An arginine on a helix, with hydrophobic side chains and a glutamate nearby, marks the site on this target, a molybdopterin synthase sulfur carrier subunit from unclassified Euryarchaeota.

The target sequence: MNDAGGVKITLLAFGPLAETLNWKRNELTVPHSTKIDAVLRILEIDEWKSQGLLVAINGLRCGFEAELGQGDELALLPPVSGG

The starting binder, a 126-residue nanobody: EVQLVESGGGLVQAGDSLRLSCTASGRTRESRAMAWFRQAPGKEREFVSVIFRVLDFTDYADSVRGRFSISADSAKNTVYLQMNSLKPEDTAVYYCAVSRPILDIFDIKVEDFDHWGQGTQVTVSS

Co-folded model of the target and the binder:
Amino acid sequence: MNDAGGVKITLLAFGPLAETLNWKRNELTVPHSTKIDAVLRILEIDEWKSQGLLVAINGLRCGFEAELGQGDELALLPPVSGG
Amino acid sequence: EVQLVESGGGLVQAGDSLRLSCTASGRTRESRAMAWFRQAPGKEREFVSVIFRVLDFTDYADSVRGRFSISADSAKNTVYLQMNSLKPEDTAVYYCAVSRPILDIFDIKVEDFDHWGQGTQVTVSS
Repeated sequence: MNDAGGVKITLLAFGPLAETLNWKRNELTVPHSTKIDAVLRILEIDEWKSQGLLVAINGLRCGFEAELGQGDELALLPPVSGG
Repeated sequence: EVQLVESGGGLVQAGDSLRLSCTASGRTRESRAMAWFRQAPGKEREFVSVIFRVLDFTDYADSVRGRFSISADSAKNTVYLQMNSLKPEDTAVYYCAVSRPILDIFDIKVEDFDHWGQGTQVTVSS
């Protein structure tokens, strides 16, 4: 259909988030300039933001407004509890 | 559970326009893509159009591009398909569908959708 309209990213989920999603690694295709926040909404985990979720693109922590590029690895890093 | 109700089908002549509506009841998912598929007699169900509001994304099958337009009213959980310049080959039952969470937006397949409406008949006479 369209061949140049988007990017393919890898999703990495850790800890209790991987249990919630029922996977540790997955792939997602999204349009160019898609922000991390949109991906969190697609995965229905945006409520984790208020619980201290951190995100990283290719190993570098970033904000939820960061845009995703072709081949990016998006890590979804749940908070480490104080215990 | 999600239930989808299509409306707006009918019998029209070539060149006419129709507007289909699909209203979701129950739990609605703005995080899911919504799509129209169609099935003509003796043929497989085929993709027509998709809207994915979270991604601000729409797309169309080549056979309808430029003639059909998909839109959504988030407040009403309703998706519309405006069908202009209708042709006899557009005759089919049109189905509304809601996607699974993970979807390849560049390779839309029937298997990616887990909730379907009952369908509405569109008949275009020459």

Every structure and outcome here comes from computation, not from experiment. Numbering is sequential along each chain, and substitutions are always in the binder.

The arginine is target R41. The binder's CDR1 loop meets it and target E44, CDR2 covers target I42 and P31, and CDR3 lies along the target strand containing L28 and T29. Each variant is compared with the reference, the best design so far.

Problem: Binder E30 forms a salt bridge with target R41, while binder F52 and I102 touch target I42 and L28, respectively. Do E to D at position 30, F to V at position 52 and I to L at position 102 together impair binding?

Solution: No, predicted binding improves, and this variant becomes the reference. D30 keeps the bridge, while V52 and L102 make little contact. Binder S31 moves its hydrogen bond from target E44 to the R41 backbone, binder L55 reaches target T34, and binder L103 settles against target L28. No single substitution can be credited from this comparison.

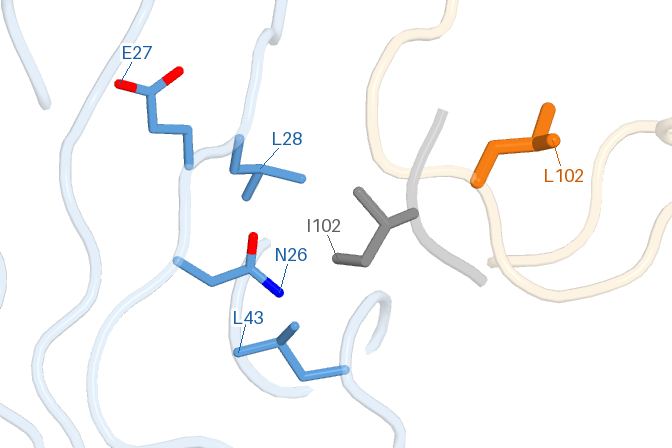
I to L at position 102 near target L28 and L43, with the old side chain gray, the new one orange and target residues blue. Each close-up shows one of several predicted models, with close polar atoms joined by dashes; some don't hold up in repeat predictions, and the text doesn't count them.

Problem: Binder S31 hydrogen-bonds to the backbone of target R41 and touches target I42. Does S to P at position 31 improve recognition?

Solution: No, predicted recognition worsens sharply. P31 touches target R41, I42 and E44 but cannot donate a hydrogen bond, and binder L103 loses its hold on the target strand. Proline's rigid ring may distort the fit.

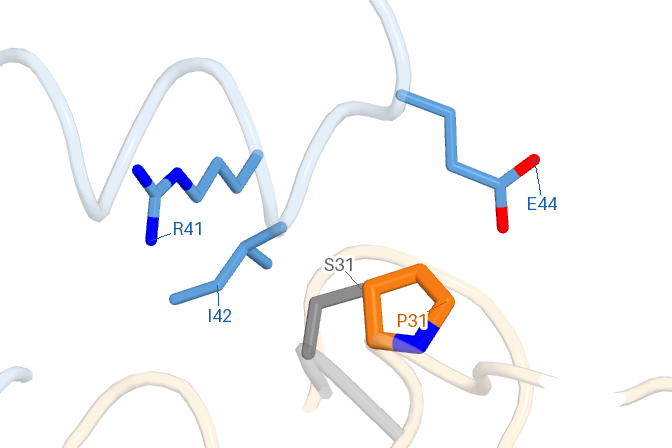
S to P at position 31, with target R41, I42 and E44.

Problem: Binder L55 touches target P31, T34 and I42; binder L103 holds target L28 and the T29 backbone; binder F106 covers target G5, G6 and T29 through P31. Do L to V at position 55, L to V at position 103 and F to G at position 106 make a gain-of-binding variant?

Solution: No, it is predicted to lose binding. V55 retains only target P31, while V103 and G106 scarcely reach the surface. Lost hydrophobic packing is the likely cause, though the three effects cannot be separated.

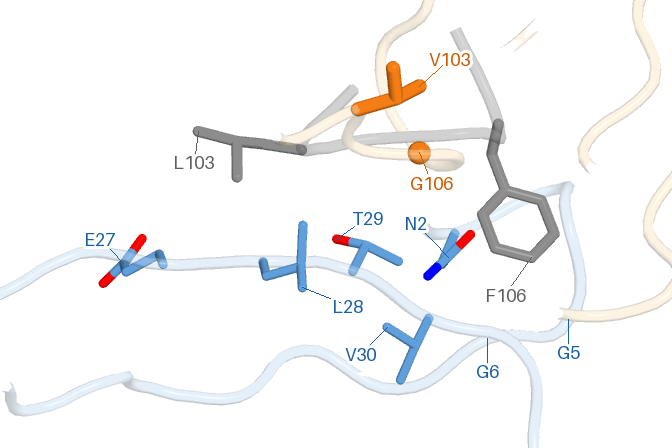
F to G at position 106 and L to V at position 103, with target G5, G6, L28 and T29.

Problem: Binder D104 rests against target T29. Is the binder improved by D to G at position 104?

Solution: It appears not; modelled binding worsens. G104 only grazes the strand, and binder L103 loses its backbone hydrogen bond to target T29. Glycine may leave this stretch too flexible.

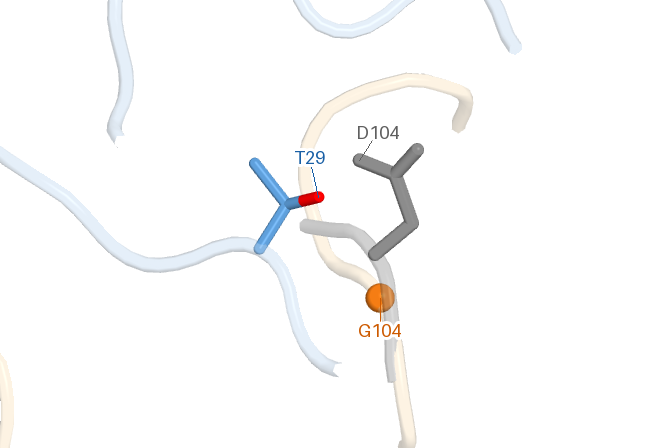
D to G at position 104, beside target T29.

Problem: Binder D30 pairs with target R41. Is binding gained or reduced with D to Y at position 30?

Solution: Greatly reduced, the prediction says. Y30 finds no lasting partner, and CDR2 loses several contacts. A neutral ring cannot replace the salt bridge, which probably helps position the binder.

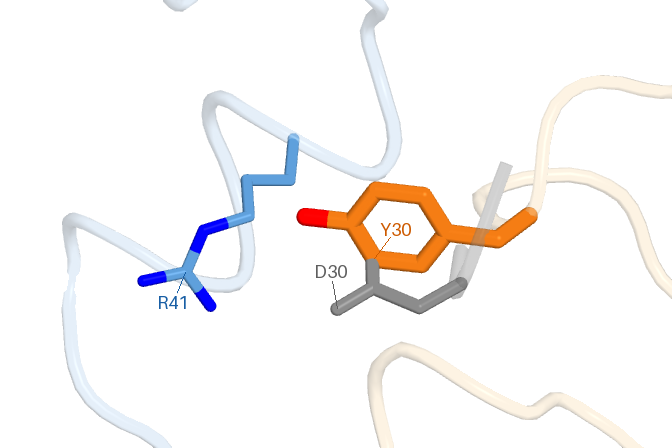
D to Y at position 30, beside target R41.

Problem: Binder D30 reaches target R41 with a short acidic side chain. Should we worry about restoring the longer one, with D to E at position 30?

Solution: Yes, binding is predicted to worsen. The bridge survives, but binder S31 switches back to target E44, and CDR2 loses target A38 and T34. The shorter aspartate seems to seat the neighbouring residues better.

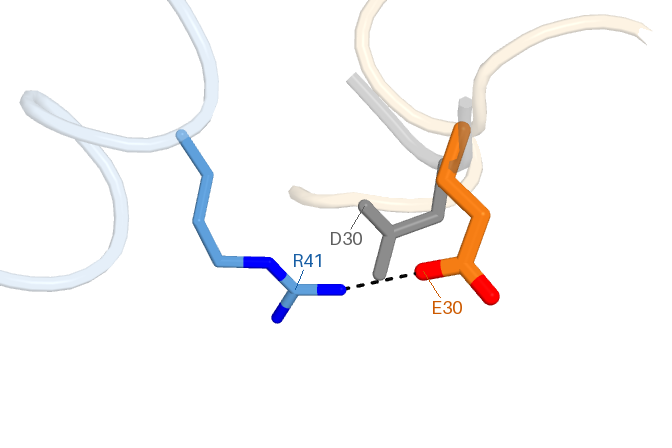
D to E at position 30, beside target R41.

Problem: Binder S31 contacts target R41 and I42, binder L55 touches target P31, T34 and I42, and binder P101 skims target I42 and E44. Do S to N at position 31, L to F at position 55 and P to F at position 101 impair binding?

Solution: Yes, predicted binding is severely impaired. The binder cannot be placed reliably, so there are no contacts to interpret. Crowding is plausible, since all three side chains grow.

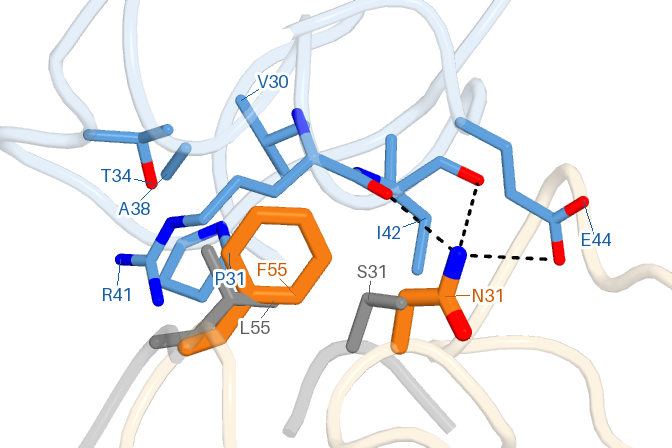
L to F at position 55 and S to N at position 31, with target P31, T34, R41 and I42.

Problem: Binder I105 leans on target P31. Does I to L at position 105 improve recognition?

Solution: No, computed recognition worsens. L105 only brushes target T29 and P31, and CDR2 loses target A38 and T34. The two side chains are equal in size, so isoleucine's branching probably matters.

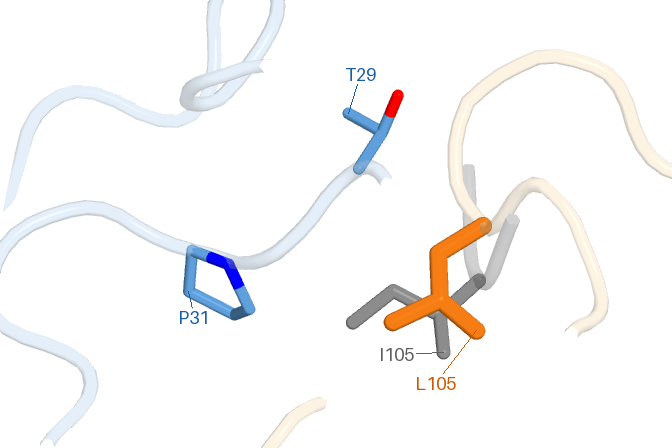
I to L at position 105, with target T29 and P31.

Problem: Binder I105 offers target P31 a nonpolar surface. Should I to E at position 105 count as a gain-of-binding substitution?

Solution: No, it brings a large predicted loss. The pose shifts, leaving E105 in faint contact with target E27 and L28, and binder L103 slips off target L28. A charge likely suits this hydrophobic contact poorly.

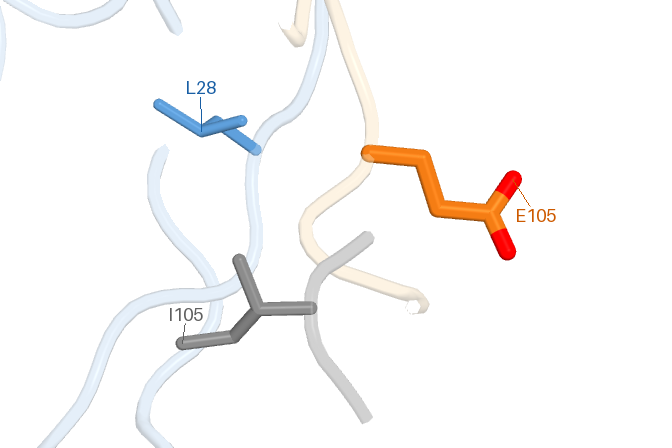
I to E at position 105 near target L28, with the old binder laid onto the new pose.

Problem: Binder L55 sits among target P31, T34 and I42. Is the binder improved by L to W at position 55?

Solution: It appears not; predicted binding is far worse, and no dependable pose emerges. Tryptophan may be too large for the space that leucine fills.

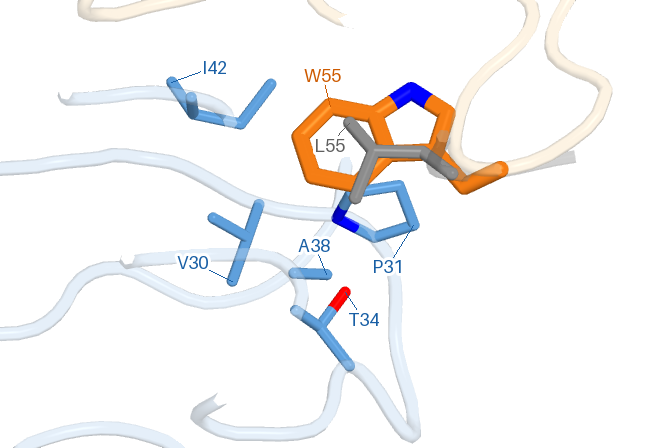
L to W at position 55, with target P31, T34 and I42.

Problem: Binder S31 contacts target R41 and I42, binder V54 touches target A38 and R41, and binder L103 holds target L28 and T29. Is binding gained or reduced with S to D at position 31, V to A at position 54 and L to F at position 103?

Solution: Reduced, according to the prediction. D31 lacks serine's hydrogen bond and A54 hardly reaches target R41, although F103 adds target N26 and L43. Losses at one position may mask a gain at another.

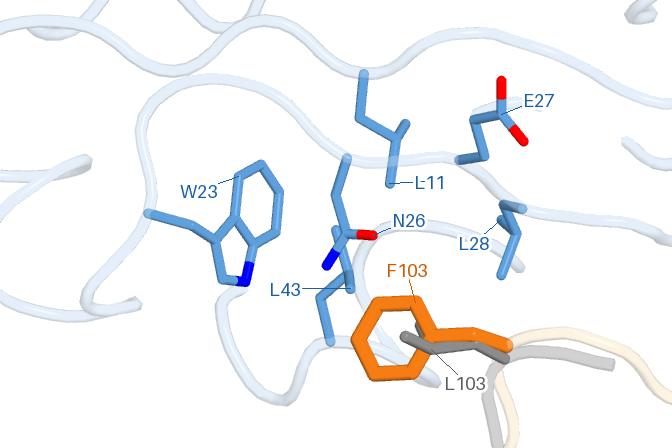
L to F at position 103, with target N26, L28 and L43.

Problem: Binder L103 touches target L28 and shares a backbone hydrogen bond with target T29. Should we worry about L to F at position 103 on its own?

Solution: No, it is expected to enhance binding, and this variant becomes the reference. F103 keeps both contacts and adds target N26 and L43, apparently filling more space between strand and helix. The previous loss therefore points to position 31, position 54 or both.

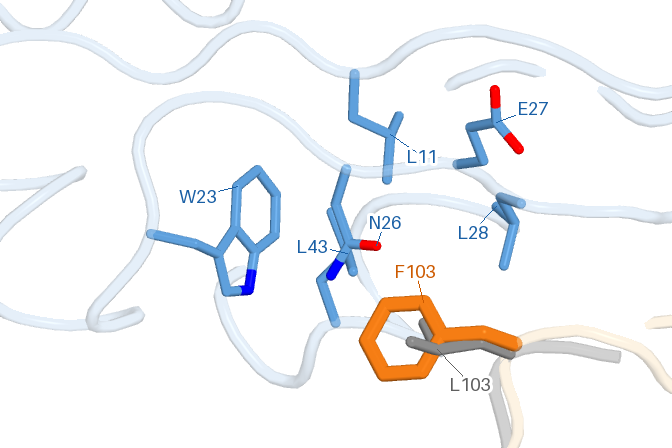
L to F at position 103 alone, with target L11, W23, N26, L28 and L43.

Problem: Binder V54 lies against target A38 and R41. Does V to E at position 54 impair binding?

Solution: Yes, modelled binding is impaired. E54 forms a salt bridge with target R41, but binder D30 loses its own, and binder F103 loses target N26. The two acids seem to compete for one arginine.

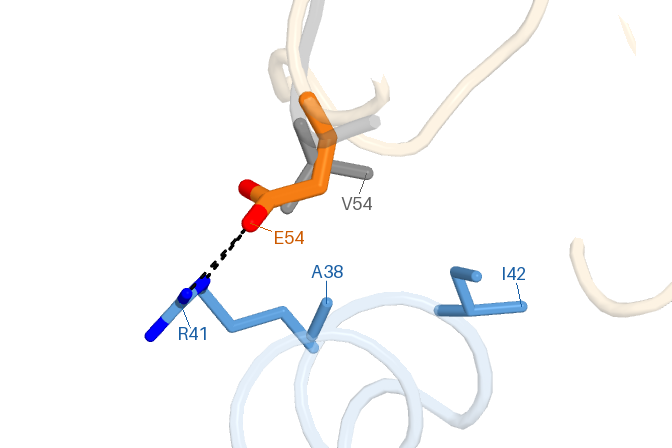
V to E at position 54, with target A38, R41 and I42.

Problem: Binder S31 still hydrogen-bonds to the target R41 backbone and touches target I42. Does S to G at position 31 improve recognition?

Solution: Yes, predicted recognition improves, and this variant becomes the reference. G31 makes only glancing contact, while binder V54 gains target I42. Removing the side chain may let the loops settle against the helix, outweighing the lost hydrogen bond.

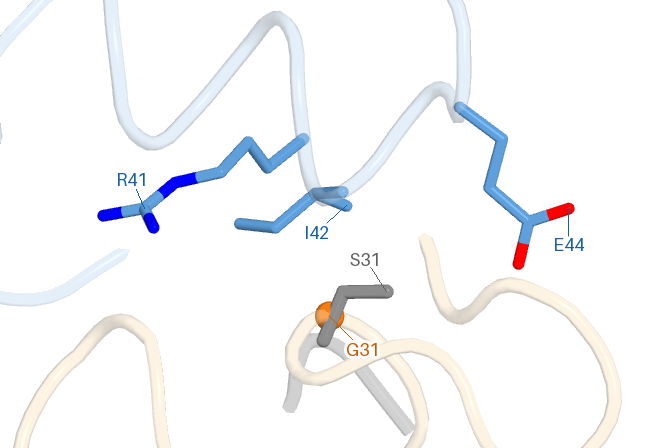
S to G at position 31, with target R41, I42 and E44.

Problem: Binder R29 touches target E44, binder M34 has no consistent target contact, and binder D104 touches target T29. Do R to P at position 29, M to V at position 34 and D to N at position 104 make a gain-of-binding variant?

Solution: No, the predicted effect is about neutral, so the reference stays. P29 and N104 keep the same partners, suggesting that neither contact needs a charge.

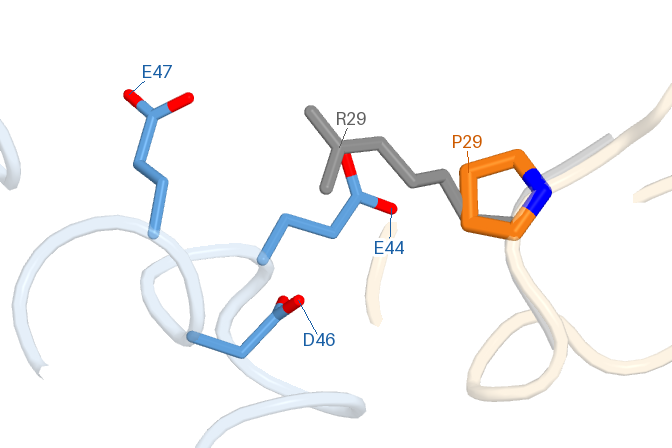
R to P at position 29, with target E44, D46 and E47.

Problem: Binder G31 lightly brushes target R41 and I42. Is the binder improved by G to I at position 31?

Solution: It appears not; computed binding falls steeply, and the pose becomes uncertain. Contacts cannot explain this, but a shortage of room would agree with the other variants at this position.

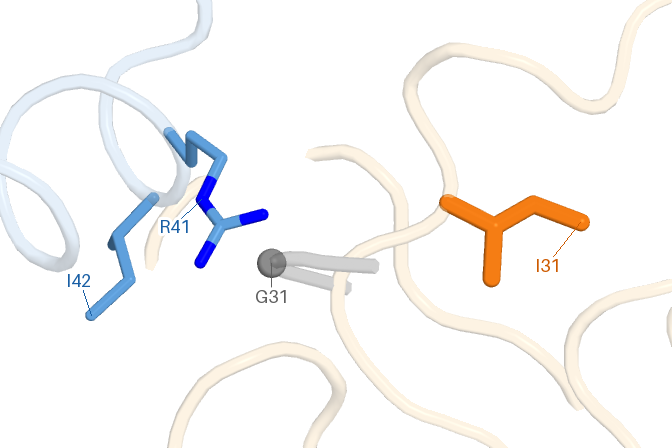
G to I at position 31 near target R41 and I42, with the variant laid onto the earlier design's pose.

Problem: Binder R29 rests on target E44. Is binding gained or reduced with R to K at position 29?

Solution: Neither; predicted binding is essentially unchanged, and the reference stays. K29 makes the same contact, so this position seems tolerant.

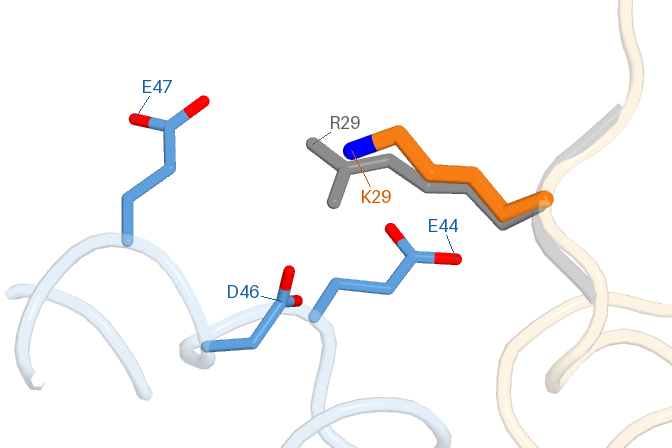
R to K at position 29, with target E44, D46 and E47.

The best design carries E to D at position 30, S to G at position 31, F to V at position 52, I to L at position 102 and L to F at position 103. It is predicted to bind far better than the start, with a confidently modelled interface.

Its sequence: EVQLVESGGGLVQAGDSLRLSCTASGRTRDGRAMAWFRQAPGKEREFVSVIVRVLDFTDYADSVRGRFSISADSAKNTVYLQMNSLKPEDTAVYYCAVSRPLFDIFDIKVEDFDHWGQGTQVTVSS

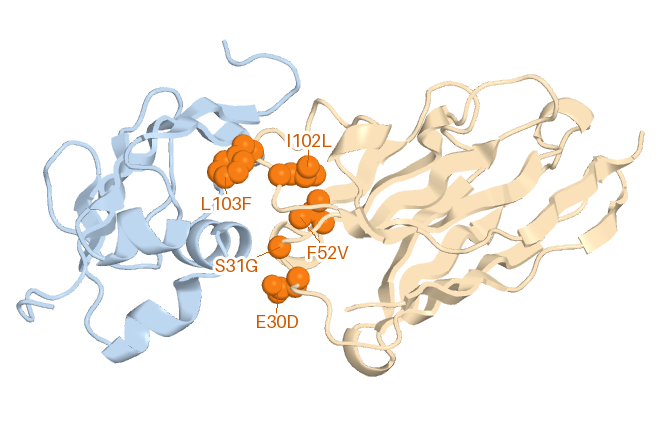
The final complex, with the target pale blue, the binder pale orange and side chains that differ from the start as orange spheres.

Along the target helix, the predictions favor a short acid at binder position 30 to pair with target R41, glycine at position 31, and medium-sized hydrophobic residues in CDR2: V54 against target A38, R41 and I42, and L55 against target P31, T34 and I42. Binder R32 adds a salt bridge to target E44, though its importance is untested, and binder position 29 appears permissive.

Along the strand, they favor binder F103 against target N26, L28 and L43, with its backbone bonded to target T29, followed by aspartate or perhaps asparagine at position 104. Binder I105 suits target P31, and binder F106 spreads over target G6 and T29 through P31, though no variant isolates its contribution.

In the binder, the predictions argue against bulk or proline at position 31, tyrosine at 30, a competing acid at 54, a large aromatic at 55, glycine at 104, leucine or glutamate at 105, and trimming several hydrophobic contacts at once.